The target is the B30.2/SPRY domain of Drosophila melanogaster gustavus: PARIDILLDMPPASRDLQLKHSWNSEDRSLNIFVKEDDKLTFHRHPVAQSTDCIRGKVGLTKGLHIWEIYWPTRQRGTHAVVGVCTADAPLHSVGYQSLVGSTEQSWGWDLGRNKLYHDSKNCAGVTYPAILKNDEAFLVPDKFLVALDMDEGTLSFIVDQQYLGIAFRGLRGKKLYPIVSAVWGHCEITMRYIGGLD

The starting design is an 84-residue minibinder: GIDLTLEDAKEMYENIKDNIKDFVEKEGDKVSKEMLKDFLEDLNFQKRLLKAAKKEAIKKGKAAVASEAKEAIKLIEEFKKKAQ

Folding the sequences together gives this model.
Amino acid sequence: PARIDILLDMPPASRDLQLKHSWNSEDRSLNIFVKEDDKLTFHRHPVAQSTDCIRGKVGLTKGLHIWEIYWPTRQRGTHAVVGVCTADAPLHSVGYQSLVGSTEQSWGWDLGRNKLYHDSKNCAGVTYPAILKNDEAFLVPDKFLVALDMDEGTLSFIVDQQYLGIAFRGLRGKKLYPIVSAVWGHCEITMRYIGGLD
Amino acid sequence: GIDLTLEDAKEMYENIKDNIKDFVEKEGDKVSKEMLKDFLEDLNFQKRLLKAAKKEAIKKGKAAVASEAKEAIKLIEEFKKKAQ
Repeated sequence: PARIDILLDMPPASRDLQLKHSWNSEDRSLNIFVKEDDKLTFHRHPVAQSTDCIRGKVGLTKGLHIWEIYWPTRQRGTHAVVGVCTADAPLHSVGYQSLVGSTEQSWGWDLGRNKLYHDSKNCAGVTYPAILKNDEAFLVPDKFLVALDMDEGTLSFIVDQQYLGIAFRGLRGKKLYPIVSAVWGHCEITMRYIGGLD
Repeated sequence: GIDLTLEDAKEMYENIKDNIKDFVEKEGDKVSKEMLKDFLEDLNFQKRLLKAAKKEAIKKGKAAVASEAKEAIKLIEEFKKKAQ
């Protein structure tokens, strides 16, 4: 897509802008903390029977925004989900689940299942990337990009410089925050804001 | 193959140990069959990674990494035996 290509050709975000768009240490499950020595990275405590989330600091309403997620594969467990959410999305649940995407308040890509979830109690998950056949698996590398276009109301992912297509539509008019949900203890996930295009 | 550094292998061991410890410490609370199943799936995923890492470490002559991977697999197997 042309606007994604334009943004990715621009100078990358400054450190100050990365920090502005980083994980919000005041908007998190109590089982998560933002690392003192790396403000772009959070750490999840090993808490059994818990699914835990943290939101980014900035709710996005306009423009195209791209950020990088670094989530080492060995730290994902069975329910590693990356996406966006409203300010009211739940940040904690007892048990193990794909919490991002479980309600109408979040939209998530489950990295292990290769499924998109939104309001998953009422709506079946959708295979993503869409070209996967029933018994194929797509291995999501440690680093990948999340592209949120609030002007078009779309969420997409970019893996190894390949645009995977539109994951979610219908996001226009909302205020959406980056979010992940995690179940594995001692996982550390880094979010690095790449840039925005108005 | 999965080519771990020694530091990575030690981190995996400690992470698995702490995750098992925390799960066992909640034994006083009611643990559903579904929650145990999900936790075992997480451990089985870790075991698959460790087996691949151990094979790669042996191939490359990284004995300390292979030893750490073996010990982490042992932790998982001991838990599974007890949880049966």

The site is mostly loops. Binder helix 1 runs from target R74 past W184, G185 and H186 to P46, V47 and A48. Helix 2 meets target Q49, Y96 and T78, and also reaches W184 and R74. All structures and outcomes here are computed, not measured. Each mutant is built on and compared with the best design so far, and its swaps carry forward only where stated.

## Mutant 1: D42W

Q: Binder D42, in helix 2, hydrogen-bonds to target T78 and rests against W184. Does D42W tighten or loosen binding?

A: Seemingly neither, by prediction. The binder shifts pose, with W42 lying against target G77 and T78 and hydrogen-bonding to the G77 backbone. These contacts may offset those lost.

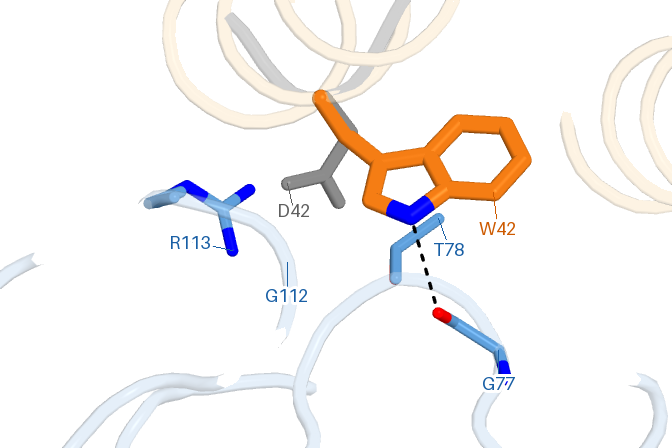
D42W near target G77, T78, G112 and R113, with the old binder overlaid on the new pose (old side chain gray, new orange, target residues blue). In every panel, a dashed line is a polar contact in that particular model; the text goes by what most predictions agree on, which may be fewer bonds.

## Mutant 2: N19I

Q: Binder N19, in helix 1, sits against target W184 and G185 and hydrogen-bonds to the G185 backbone. Is the N19I version a better binder?

A: No, it is predicted to be far poorer, with no reliable placement on the target. Isoleucine's side chain cannot hydrogen-bond, which may leave the target backbone without a partner.

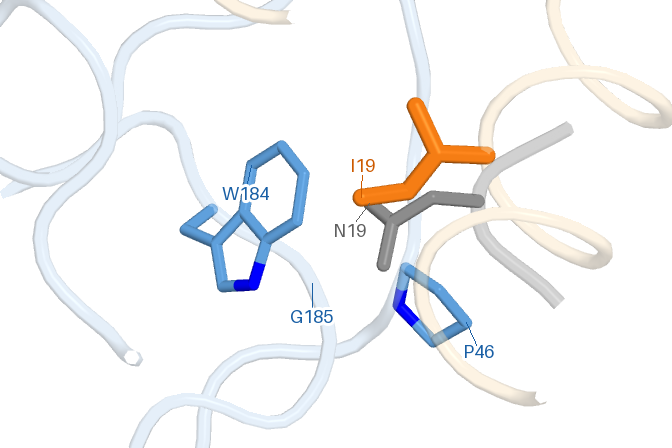
N19I beside target P46, W184 and G185.

## Mutant 3: E41D

Q: Binder E41, in helix 2, only grazes target T78. If I order E41D, should I expect better or worse binding?

A: Neither; predicted binding is about the same. D41 also just brushes target T78, so shortening this peripheral acid probably matters little.

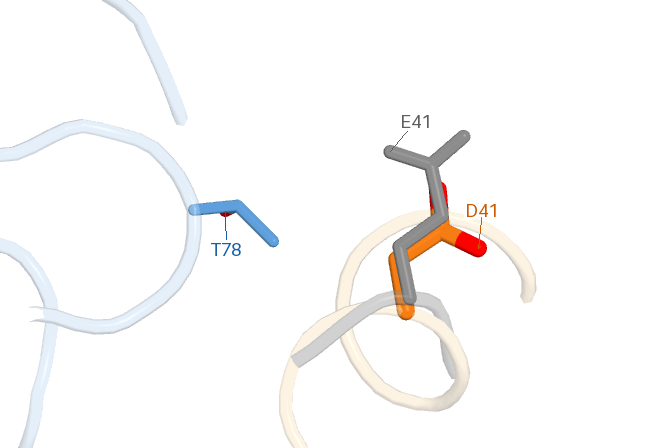
E41D beside target T78.

## Mutant 4: D8E and L49I

Q: Binder D8 in helix 1 and L49 in helix 2 both lean on target R74, and D8 forms a salt bridge with it. Would D8E with L49I bind less well?

A: No, it is expected to bind better, and both swaps carry forward. E8 and I49 make the same kinds of contact as before, so the contacts do not explain the gain. A longer acid might reach the arginine more easily, but neither swap is tested alone.

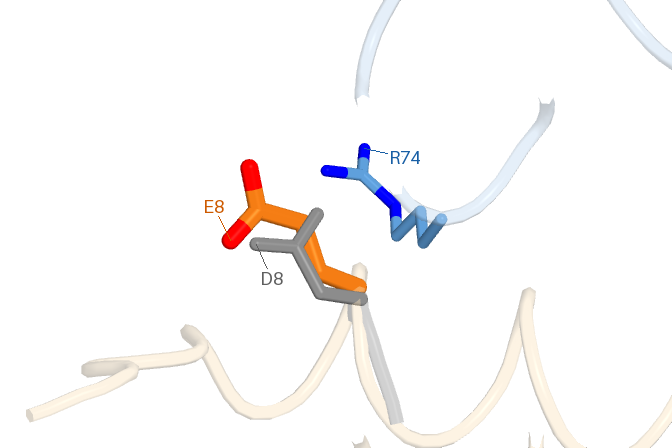
D8E beside target R74.

## Mutant 5: K26I and D38F

Q: Binder K26, in helix 1, currently skims target V47, while D38, in helix 2, rests on target Y96. With K26I and D38F, is binding tightened or loosened?

A: Loosened, going by the prediction. Binder I26 hardly reaches target A48, and F38 meets target H79 and Y96. Binder N15 moves from target H186 to W184 and G185, and E8 loses its salt bridge to target R74. That loss may outweigh the added aromatic contact.

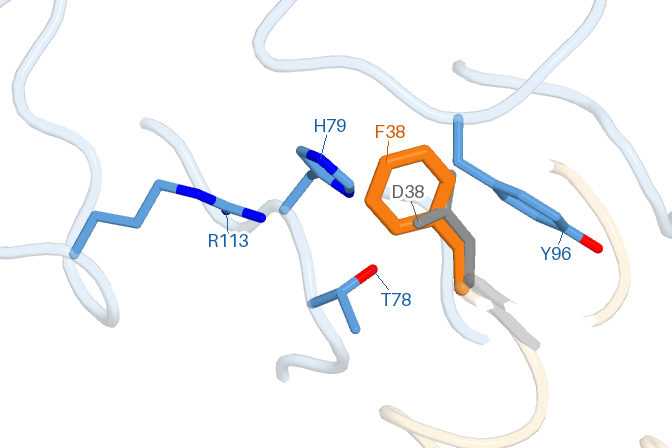
D38F among target T78, H79, Y96 and R113.

## Mutant 6: F23M and Q46M

Q: Binder F23, in helix 1, touches target A48. Binder Q46, in helix 2, hydrogen-bonds to the target R74 backbone and lies against W184. Do F23M and Q46M make a better binder?

A: No, a far poorer one in the prediction, which finds no convincing bound arrangement. Methionine supplies neither the ring nor the amide, and either loss could be responsible.

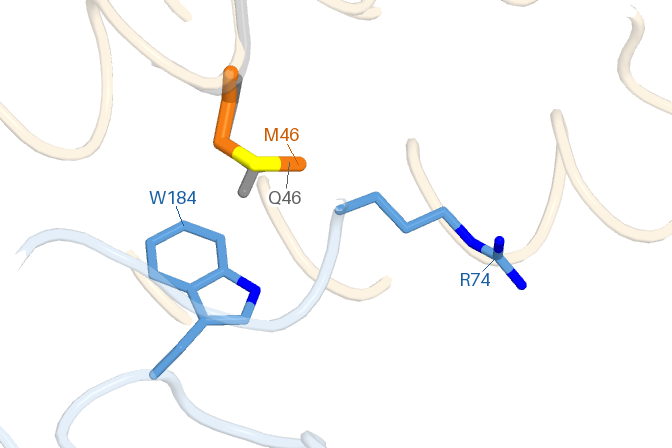
Q46M overlaid on the earlier design's pose, near target R74 and W184.

## Mutant 7: F39L

Q: Binder F39, in helix 2, now makes only glancing contact with target Y96 and W184. I'm considering ordering F39L: does it bind better or worse?

A: Much worse; predicted binding drops and the binder's position becomes uncertain. Such light contacts do not explain this. The ring may instead support the binder's own helix packing.

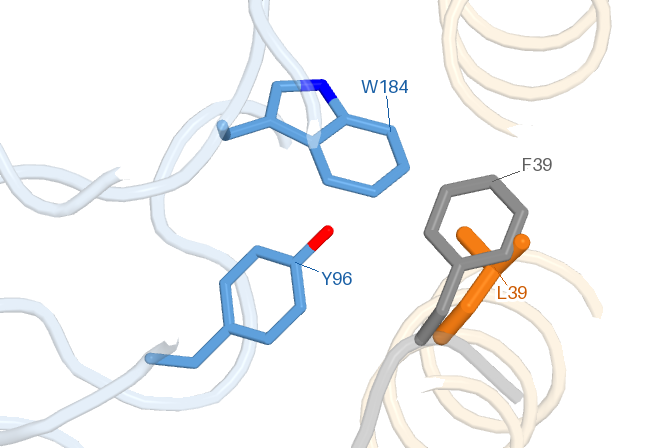
F39L near target Y96 and W184.

## Mutant 8: D22K, E27I and M35V

Q: In binder helix 1, D22 touches target P46 and V47 and hydrogen-bonds to the A48 backbone, while E27 has no consistent target partner. In helix 2, M35 meets target Q49 and Y96. Would D22K, E27I and M35V together bind less well?

A: No, modelled binding improves, and all three carry forward. K22 keeps only the contact with target P46, while I27 and V35 both sit against target Q49. Compact nonpolar side chains may suit this edge of the site, though no single swap can be credited.

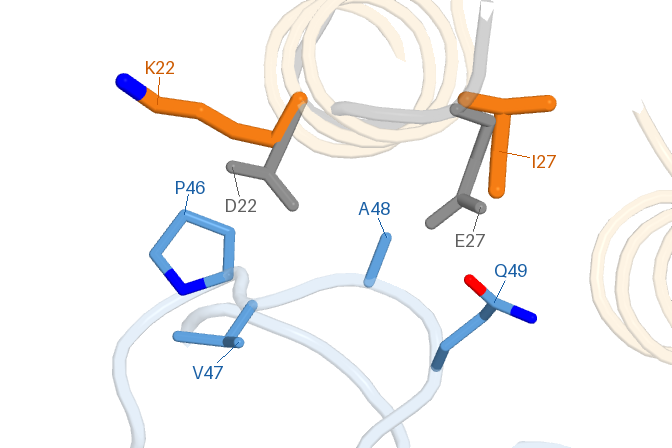
D22K and E27I along target P46, V47, A48 and Q49.

## Mutant 9: Q46L

Q: Binder Q46 still links the target R74 backbone with W184. Does Q46L alone tighten or loosen binding?

A: It loosens it greatly, by prediction, leaving no dependable pose. Leucine offers similar bulk without an amide, suggesting that the backbone hydrogen bond matters.

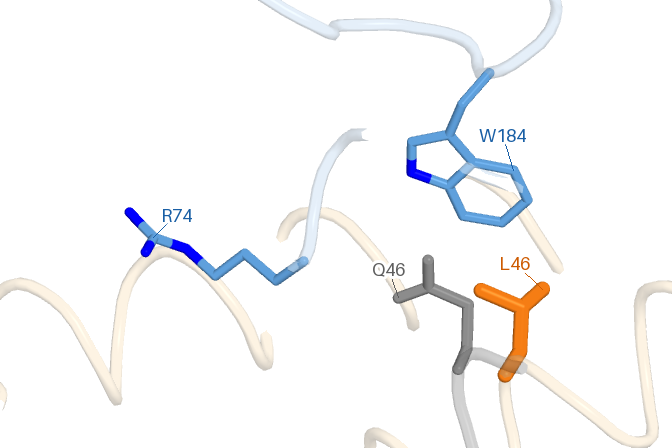
Q46L overlaid on the earlier design's pose, near target R74 and W184.

## Mutant 10: E8D and N19L

Q: Binder E8 pairs with target R74, and N19 hydrogen-bonds to target G185. Could you check whether E8D with N19L is a better binder?

A: It is computed to be far poorer, and its placement is unresolved. The result echoes N19I and may reflect the same missing hydrogen bond, although the shorter acid could contribute.

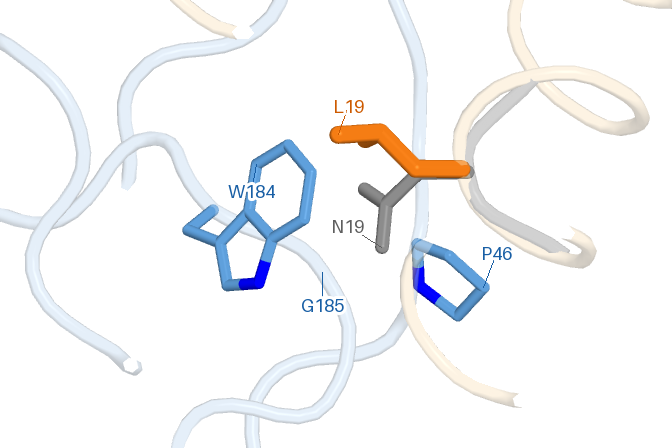
N19L overlaid on the earlier design's pose, near target P46, W184 and G185.

## Mutant 11: N19T, V35I and D42N

Q: Binder N19 contacts target W184 and G185, V35 touches target Q49, and D42 hydrogen-bonds to target T78. Would ordering N19T, V35I and D42N together get me better or worse binding?

A: Neither; the prediction is about level. I35 and N42 preserve their predecessors' contacts, so position 42 seems not to need a charge. T19 touches target W184 but gives up G185, whose backbone now hydrogen-bonds to binder N15, perhaps compensating. Binder N15 also gains contact with target W184, and F45 with target R76.

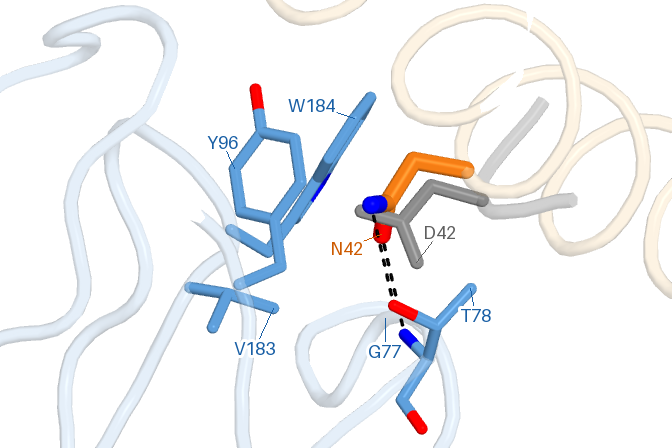
D42N among target G77, T78, Y96, V183 and W184.

## Mutant 12: E11V, N19A and Q46E

Q: Binder E11, in helix 1, forms a salt bridge with target R74, while N19 and Q46 hydrogen-bond to the target backbone. Would E11V, N19A and Q46E together bind less well?

A: Yes, far less well by prediction, with no trustworthy pose. Removing an acid and both amides probably strips away several polar anchors, though their shares cannot be separated.

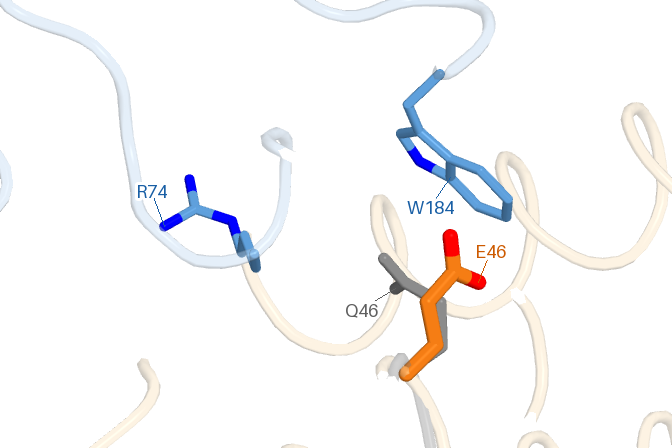
Q46E overlaid on the earlier design's pose, near target R74 and W184.

## Mutant 13: E11D and K22I

Q: Binder E11 pairs with target R74, and K22 rests on target P46. With E11D and K22I, is binding tightened or loosened?

A: Sharply loosened, as modelled. I22 still meets target P46, but D11 scarcely reaches target R74. Binder F23 and K26 lose their hold on target A48, and N15 moves from target H186 to W184 and G185. Weakening both ends of helix 1's contact surface may explain the drop.

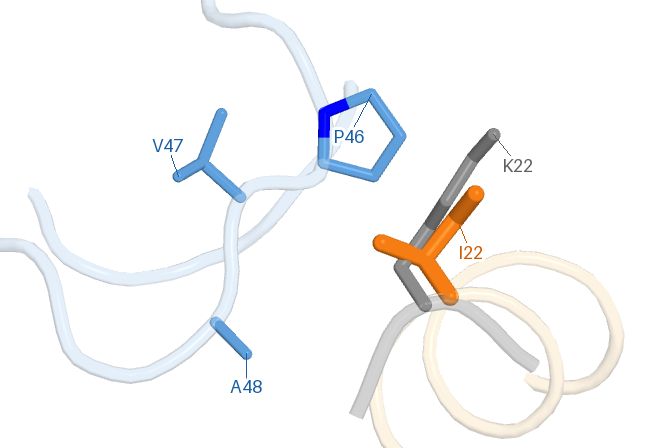
K22I beside target P46, V47 and A48.

## Mutant 14: D42Q

Q: Binder D42 hydrogen-bonds to both the side chain and backbone of target T78 and touches W184. Is the D42Q version a better binder?

A: Yes, it is predicted to be far better, and the swap is kept. Q42 retains those contacts and adds target Y96, while binder F45 settles against target R76. Extra reach is the likely advantage, since the mutant containing D42N also removes the charge and gains the F45 contact without improving.

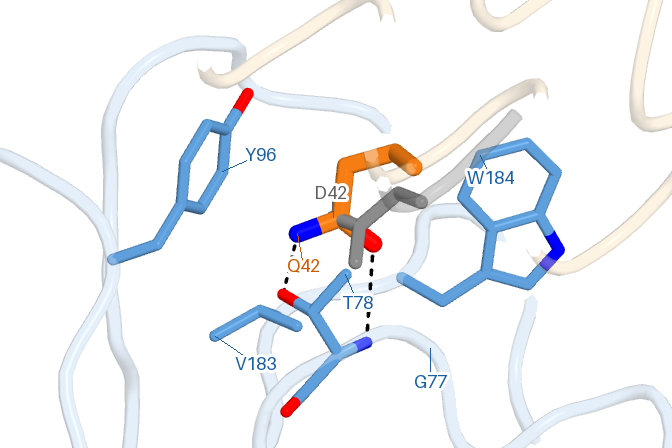
D42Q among target G77, T78, Y96, V183 and W184.

## Mutant 15: N15V and L43Y

Q: Binder N15, in helix 1, lies against target H186, and L43, in helix 2, brushes target W184. Before I order N15V with L43Y, does it bind better or worse?

A: Worse; predicted binding drops. Both new side chains meet target W184, V15 keeps target H186, and binder F39 gains target A48. These added contacts do not explain the decline, though burying tyrosine's hydroxyl or placing valine in a helix could carry a cost.

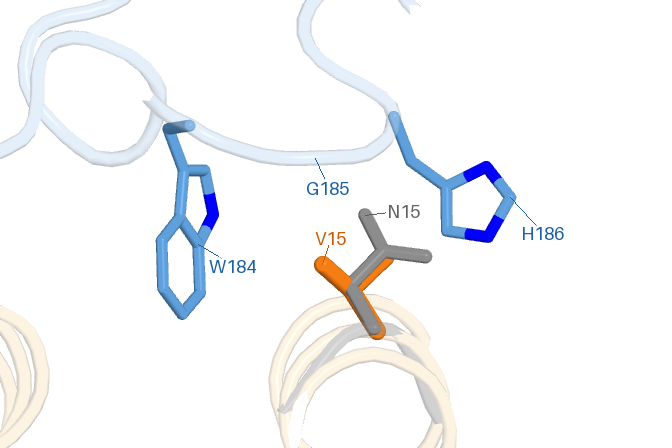
N15V beside target W184, G185 and H186.

## What the target wants

The best design overall is mutant 14, which carries D8E, D22K, E27I, M35V, D42Q and L49I and is predicted to bind far better than the start: GIDLTLEEAKEMYENIKDNIKKFVEKIGDKVSKEVLKDFLEQLNFQKRILKAAKKEAIKKGKAAVASEAKEAIKLIEEFKKKAQ

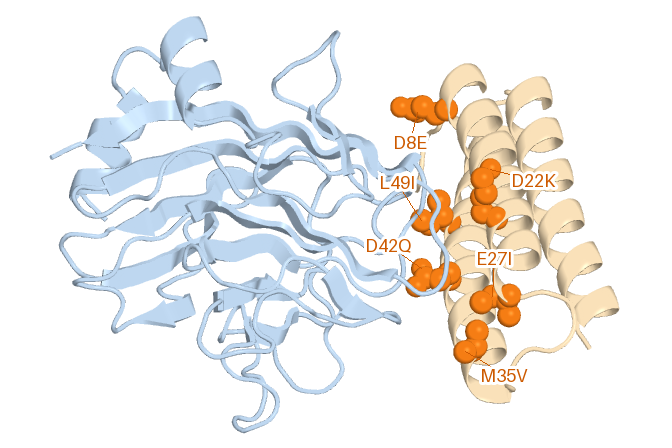
The final complex, with the target pale blue, the binder pale orange and side chains that differ from the start as orange spheres.

The predictions favor neutral amides that surround target W184 and hydrogen-bond to the loop backbones: binder N19 to target G185, Q42 to target T78, and Q46 to target R74. At position 42, glutamine also reaches target Y96 and fares best of the residues tried.

Around this center, they favor glutamates at binder positions 8 and 11 to pair with target R74, I49 beside that arginine, and phenylalanine at 39. Binder N15 and D18 cover target H186, while F23 and K26 hold target A48. Binder K22, I27 and V35 are favored as a group.

The predictions argue against purely nonpolar side chains at 19 or 46 and leucine at 39, although threonine at 19 is tolerated in one combination. Shortening the acids at 8 or 11 also looks risky, on evidence from combined swaps only. Extra hydrophobic contact does not by itself ensure better predicted binding.